The target is a DUF1840 domain-containing protein from Burkholderiales. Its binding site combines an exposed strand edge with neighbouring helices that carry both hydrophobic and charged side chains.

Target sequence: MKSEVSPMTFKFKSQATSDLLMLSAHAQALLQHIGKSSDAKGILTPEEMPAALSALKSLPGEEPPAPQATDGDGPEIDPPDEVAIDLRRRAWPLIQMIEAAHAAKEPIVWGV

Starting design, a 75-residue helical minibinder: SNAEAAAIAAASRRRLNKIIDDFVKEGWPRNSVYALMLGVLDERGISPYNVSEADARAVAAEMRRILRKEFGKPQ

This is the structural model for those sequences.
Amino acid sequence: MKSEVSPMTFKFKSQATSDLLMLSAHAQALLQHIGKSSDAKGILTPEEMPAALSALKSLPGEEPPAPQATDGDGPEIDPPDEVAIDLRRRAWPLIQMIEAAHAAKEPIVWGV
Amino acid sequence: SNAEAAAIAAASRRRLNKIIDDFVKEGWPRNSVYALMLGVLDERGISPYNVSEADARAVAAEMRRILRKEFGKPQ
Repeated sequence: MKSEVSPMTFKFKSQATSDLLMLSAHAQALLQHIGKSSDAKGILTPEEMPAALSALKSLPGEEPPAPQATDGDGPEIDPPDEVAIDLRRRAWPLIQMIEAAHAAKEPIVWGV
Repeated sequence: SNAEAAAIAAASRRRLNKIIDDFVKEGWPRNSVYALMLGVLDERGISPYNVSEADARAVAAEMRRILRKEFGKPQ
């Protein structure tokens, strides 16, 4: 009937922090992992955030080290265990967003 | 050797951090820049631990193309 063109990126929004942009393939994989539909729209409530954090933090791979050393830097890049960037490393920006939103008791929404 | 791999990784990290810093300077949120950069590296098959100057330029160019196409200007 109707074909849809998927966006190249997903935008996660919360009152607690700035928007998070992510490539659609990465976002869809992470959303699926936390039990959310990979549909274009959704919400993660503060009540759901502890389980979502637990799921994301249990992904295979290494957690990036805490930010250190330089002004305004992002996470330090870890040595590769494999050829591709693992899902755990790709989850780090969303984990940071969820932690901020959970502390503020604000939901995260996407597709709006 | 381990020392050689560490030196290459350190140079690669500096190149990737410069990409991030440049986009943040333009007004893009750091976490979004980081997430997008990881995606572009993955799509191009570039290890974050072995990034040449040419790779860094290509990654930054692709990130800029995506951002302009999807959003135009920083949020």

Every structure and binding outcome here comes from computational prediction, not measurement. Each mutant is made from the best design so far, called the template, and all mutations are in the binder.

## S32->L/E70->W

The sequence containing S32->L/E70->W is predicted to bind far more loosely, with no reliable pose. In the template, S32 on helix 2 hydrogen-bonds to the backbone of target D19 and L21, while E70 on helix 3 only grazes target P7 and T9. Leucine lacks serine's hydroxyl, but either mutation could be responsible.

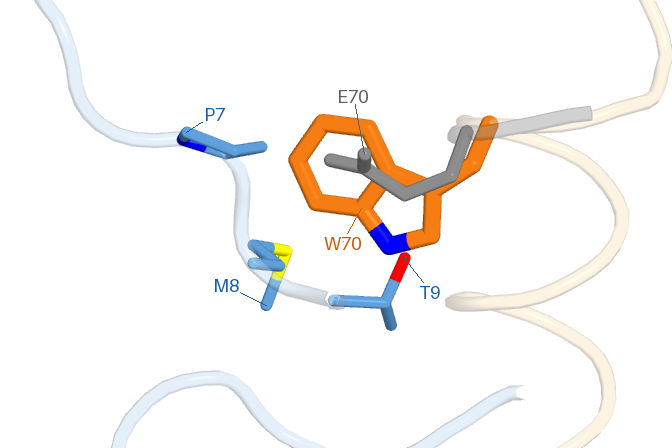
E70->W laid onto the template's pose near target P7, M8 and T9, with the old side chain gray, the new one orange and target residues blue. Throughout, dashed lines are the polar contacts of just the one model drawn; a bond that most other predictions lack is treated as absent in the text.

## R13->I/R30->E

The R13->I/R30->E mutant may well bind as tightly as the template, which is retained. R13 on helix 1 loses its salt bridge to target E76, and R30 on helix 2 loses its hold on target G72 to G74. The pose shifts, adding a backbone hydrogen bond from binder E70 to target K11. Both arginines seem dispensable.

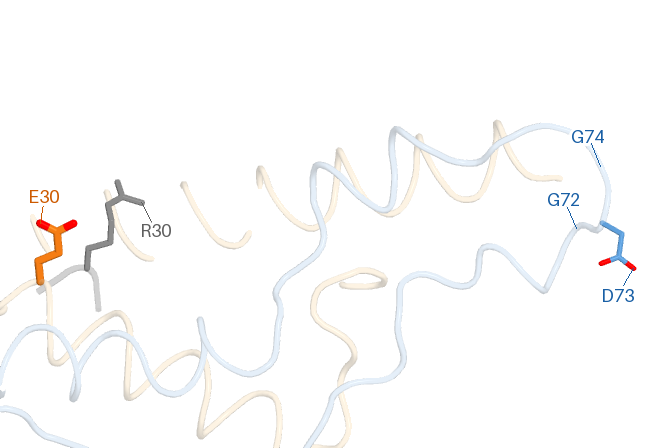
R30->E beside target G72, D73 and G74.

## A35->L/L38->D

With A35->L/L38->D in place, predicted binding is about the same, and the template stays. On helix 2, L35 adds target L20 and R90 to alanine's contacts with M22 and P93. D38 replaces packing against target R89 with salt bridges to R89 and R90. Binder Y34 leaves target W92 and P93, possibly offsetting these gains.

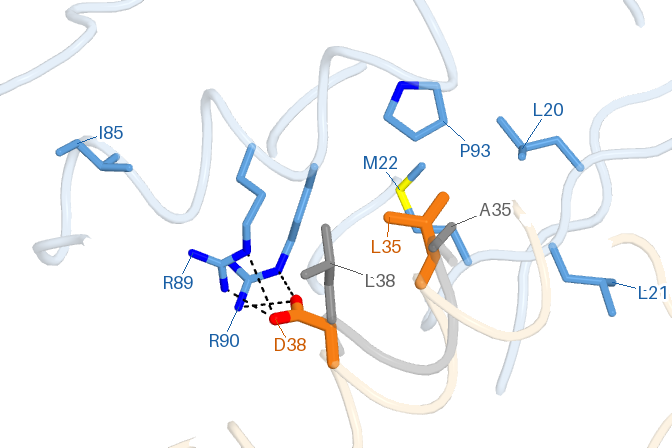
A35->L/L38->D among target L20, M22, R89, R90 and P93.

## G39->L/Y49->K

If G39->L/Y49->K is made, the binder is expected to bind far worse, and it finds no convincing placement. G39 on helix 2 lies near target L23 and H26, where leucine may not fit. Loop residue Y49 rests against target I77 to P79 and R89, whose charge could repel lysine. The two effects cannot be separated.

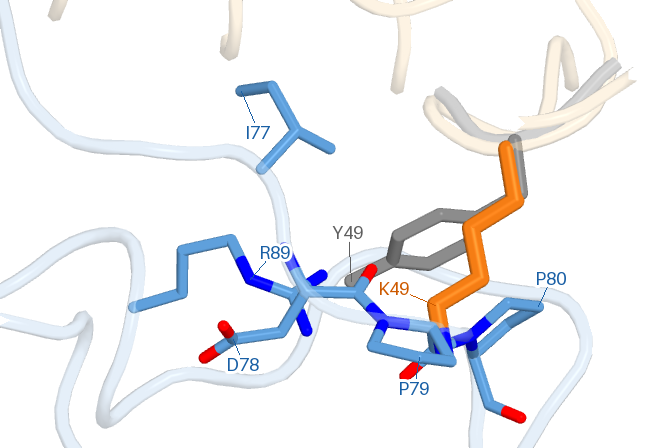
Y49->K laid onto the template's pose, with target I77 to P80 and R89.

## N31->W

N31->W, compared with the template, is predicted to reduce affinity. N31 on helix 2 touches target P93, and tryptophan also reaches W92 and Q96. The pose shifts, suggesting that the large ring fits only by displacing the binder.

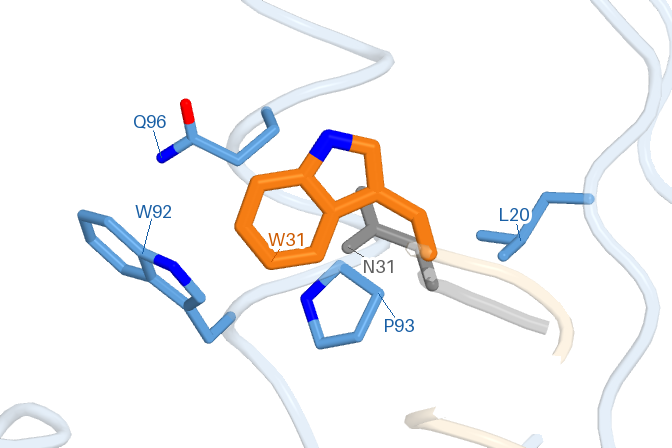
N31->W against target L20, W92, P93 and Q96.

## S32->D

The sequence containing S32->D is computed to bind far more loosely and has no dependable pose. Serine can donate a hydrogen bond to the target backbone at D19 and L21. Aspartate cannot, and it probably pushes a negative charge against the carbonyls there.

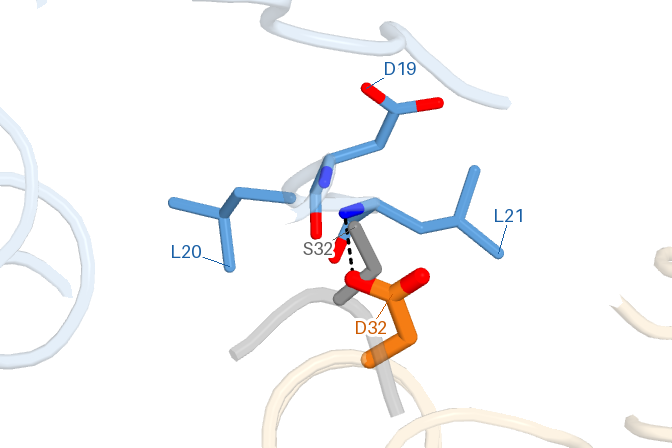
S32->D beside target D19, L20 and L21.

## N31->L/A35->S

The N31->L/A35->S mutant is predicted to bind more tightly and becomes the template. Where asparagine touches only target P93, L31 nestles among L20, W92, P93 and Q96, a largely hydrophobic patch suited to leucine. S35 keeps alanine's contact with target P93 and adds a hydrogen bond to the L21 backbone. The pose shifts, and binder D42 gains a hydrogen bond to target H26. Neither mutation can be credited alone.

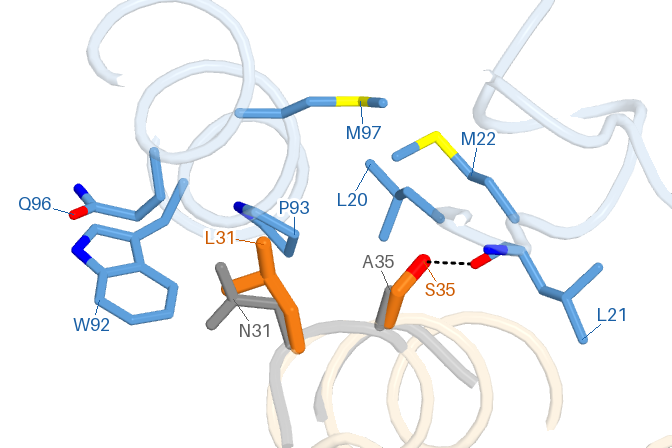
N31->L/A35->S with target L20 to M22, W92, P93 and Q96.

## D42->R/E70->W

With D42->R/E70->W in place, modelled binding is far weaker. D42 on helix 2 hydrogen-bonds to target H26 and forms a salt bridge with R90, whereas arginine puts a like charge beside R90. E70, which in this template hydrogen-bonds to target T9 and touches L21, becomes a ring that merely leans on T9. Both losses plausibly contribute.

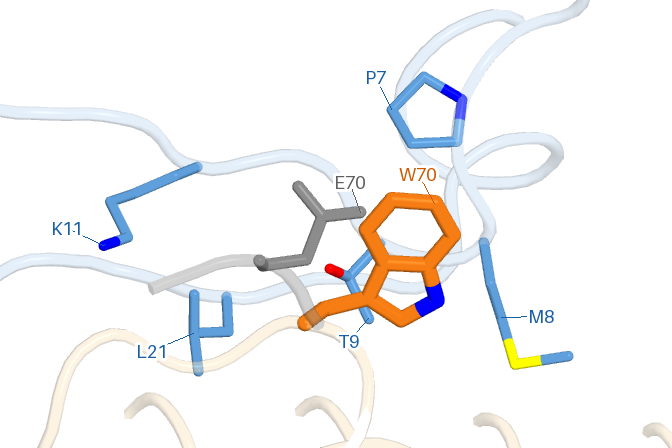
E70->W near target T9, K11 and L21.

## L38->R

If L38->R is made, the binder is expected to bind equally well, so L38 stays. Leucine lies against target I85 and R89. Arginine forms a salt bridge with target D86 but sits near the positive R89. This mixed-charge surface may explain why position 38 accepts such different side chains.

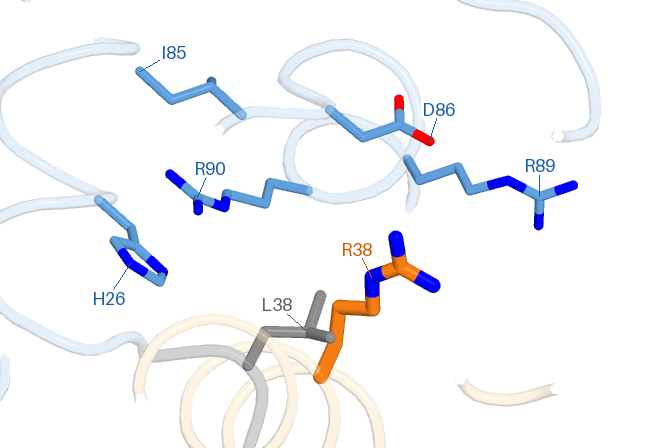
L38->R among target H26, I85, D86, R89 and R90.

## P48->F

P48->F is predicted to preserve affinity and is not carried forward. This loop residue trades contact with target I85 for R89, and binder S47 leaves target V83, apparently an even exchange.

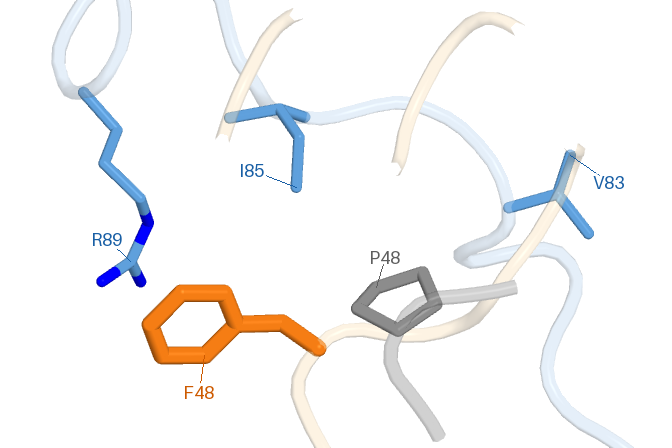
P48->F near target V83, I85 and R89.

## S35->L/D42->M

The sequence containing S35->L/D42->M is predicted to bind far more loosely, without a credible pose. It removes the hydroxyl that bonds to target L21 and the carboxylate that engages target H26 and R90. L35 is tolerated alongside D38 in the starting design, which points toward D42 as the costlier loss without proving it.

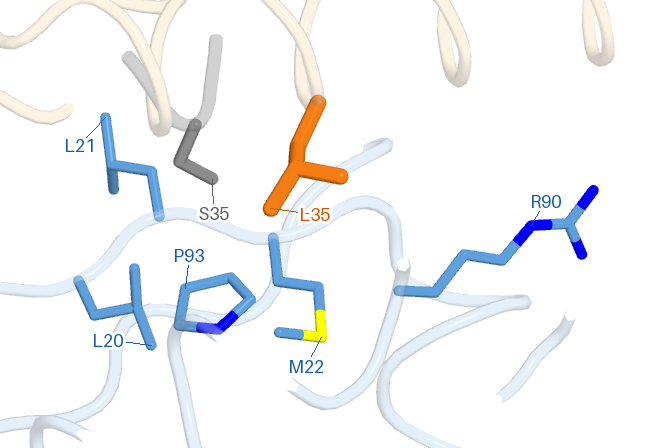
S35->L with target L20 to M22, R90 and P93.

## W28->Y

Taken alone, W28->Y is predicted to tighten binding, and it joins the template. Neither ring at this loop position makes lasting contact with the target, and binder L41 loses its contact with target I85. The contacts do not explain the gain.

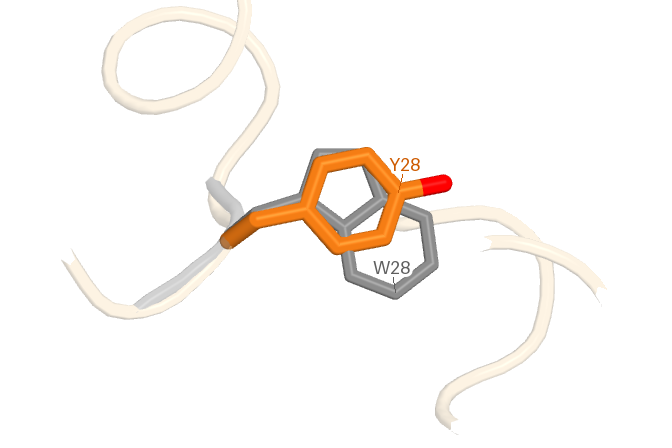
W28->Y with the old binder laid onto the new pose and no target residue close enough to draw.

## Y49->W

With Y49->W in place, computed binding is about the same, and Y49 stays. Tyrosine touches target P79, while tryptophan lies along target P80 to A84 and hydrogen-bonds to the P80 backbone. Extra contact with this stretch seems to count for little.

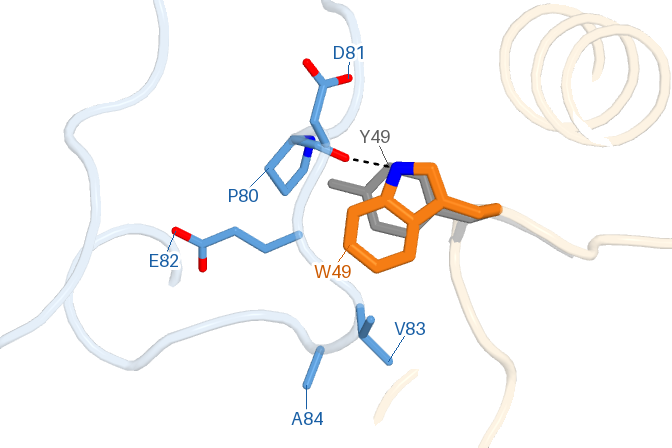
Y49->W along target P80 to A84, with the old binder laid onto the new pose.

## I66->H

If I66->H is made, the binder is expected to bind equally well. I66 on helix 3 only brushes target T9, L21 and L23. Histidine sits more fully against target M8, T9 and L23, with no evident benefit, and is not kept.

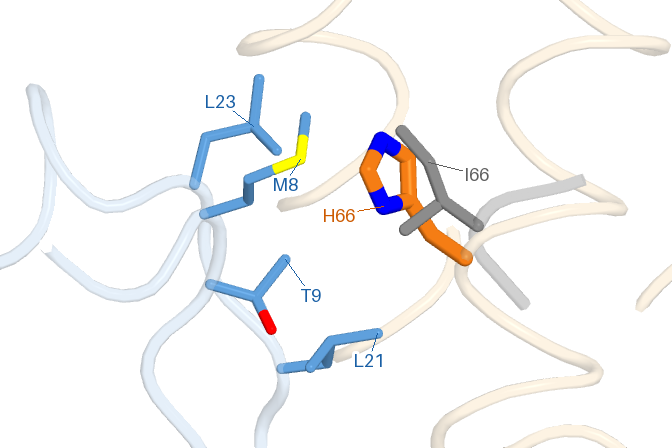
I66->H beside target M8, T9, L21 and L23.

## A3->P/D55->E

A3->P/D55->E is predicted to preserve affinity, leaving the template unchanged. The positions lie on helices 1 and 3, and neither engages the target consistently before or after mutation.

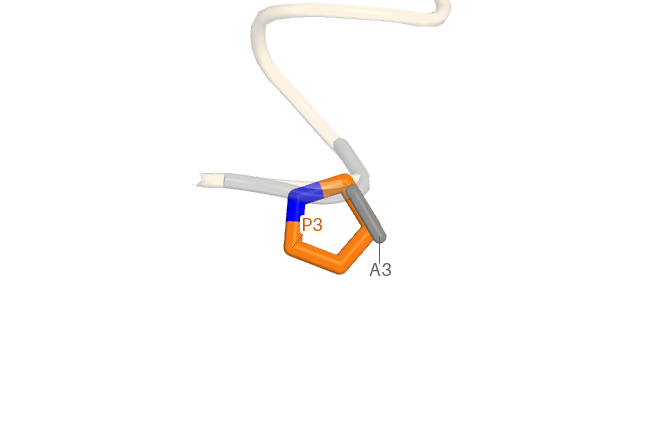
A3->P, with no target residue close enough to draw.

## N2->D/Y34->N

The sequence containing N2->D/Y34->N is modelled to bind more loosely. Position 2 on helix 1 has no stable target contact either way. Y34 on helix 2 rests on target W92 and P93, and asparagine gives up both. The pose shifts, and binder L31 also leaves target W92. The missing ring is the likelier cause, though it is not tested alone.

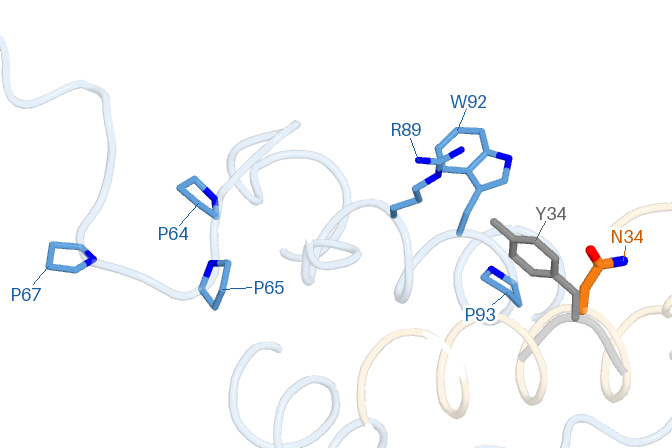
Y34->N with target residues including R89, W92 and P93.

## F23->L/L36->V

The F23->L/L36->V mutant is expected to bind more tightly and becomes the template. Binder position 23 on helix 1 stays out of the interface. On helix 2, L36 touches target L23, whereas V36 meets both target L21 and L23. The shorter, branched side chain may fit the strand better, but a change within the binder from F23->L could also contribute.

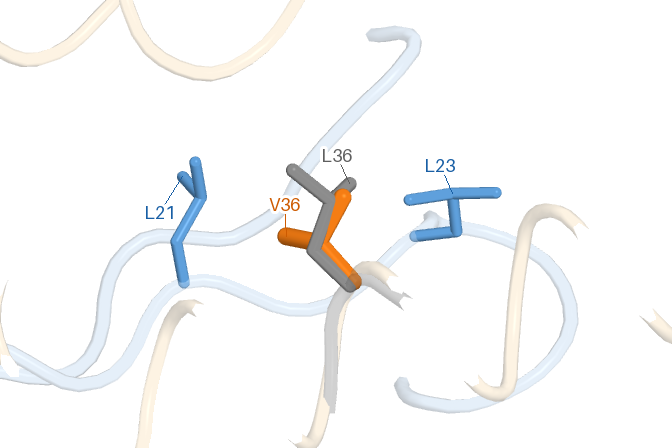
L36->V against target L21 and L23.

## E70->L

With E70->L in place, predicted binding is far weaker, so E70 stays. Leucine keeps the backbone hydrogen bond to target K11 and the contact with L21, but loses the hydrogen bond to T9. Binder L31 also slips off target P93, and binder V36 off target L23. Glutamate's polar contact may help seat the wider interface.

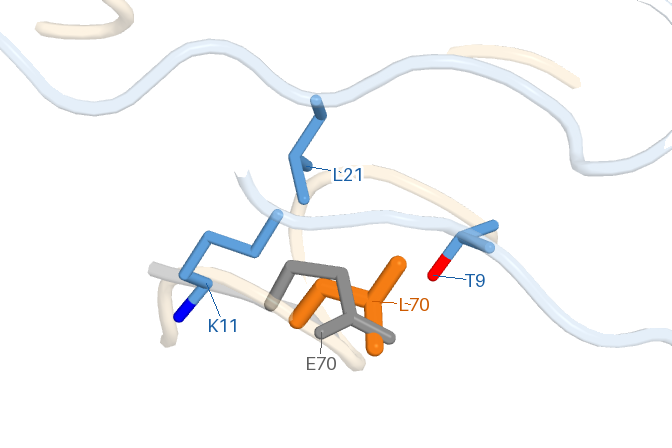
E70->L beside target T9, K11 and L21.

## The resulting design

The best design carries F23->L/W28->Y/N31->L/A35->S/L36->V. It has a confidently modelled interface and is predicted to bind far better than the start.

Its sequence: SNAEAAAIAAASRRRLNKIIDDLVKEGYPRLSVYSVMLGVLDERGISPYNVSEADARAVAAEMRRILRKEFGKPQ

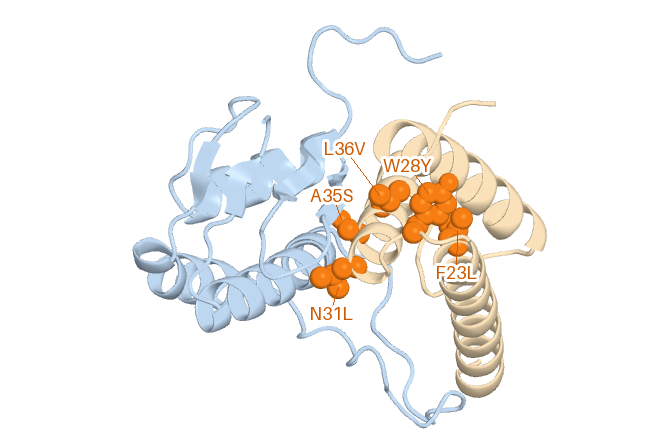
The whole final complex, with the target pale blue, the binder pale orange and side chains that differ from the start as orange spheres.

The predictions favor a binder whose helix 2 spans the target's strand edge and the helical surface beside it. Small hydroxyl side chains at binder positions 32 and 35 bond to the target backbone around D19 and L21. A medium hydrophobic residue at 31 and an aromatic one at 34 cover target W92 and P93, and valine at 36 meets target L21 and L23. Two acids complete the interface, with binder D42 facing target H26 and R90, and binder E70 facing target T9. Tyrosine is favored over tryptophan at binder position 28, for no clear reason.

The predictions most directly disfavor aspartate at 32, tryptophan at 31 and leucine at 70. Paired mutations also suggest keeping the ring at 34, the acid at 42 and a small residue at 39. Adding or exchanging contacts at binder positions 38, 48, 49 and 66 brings no predicted gain.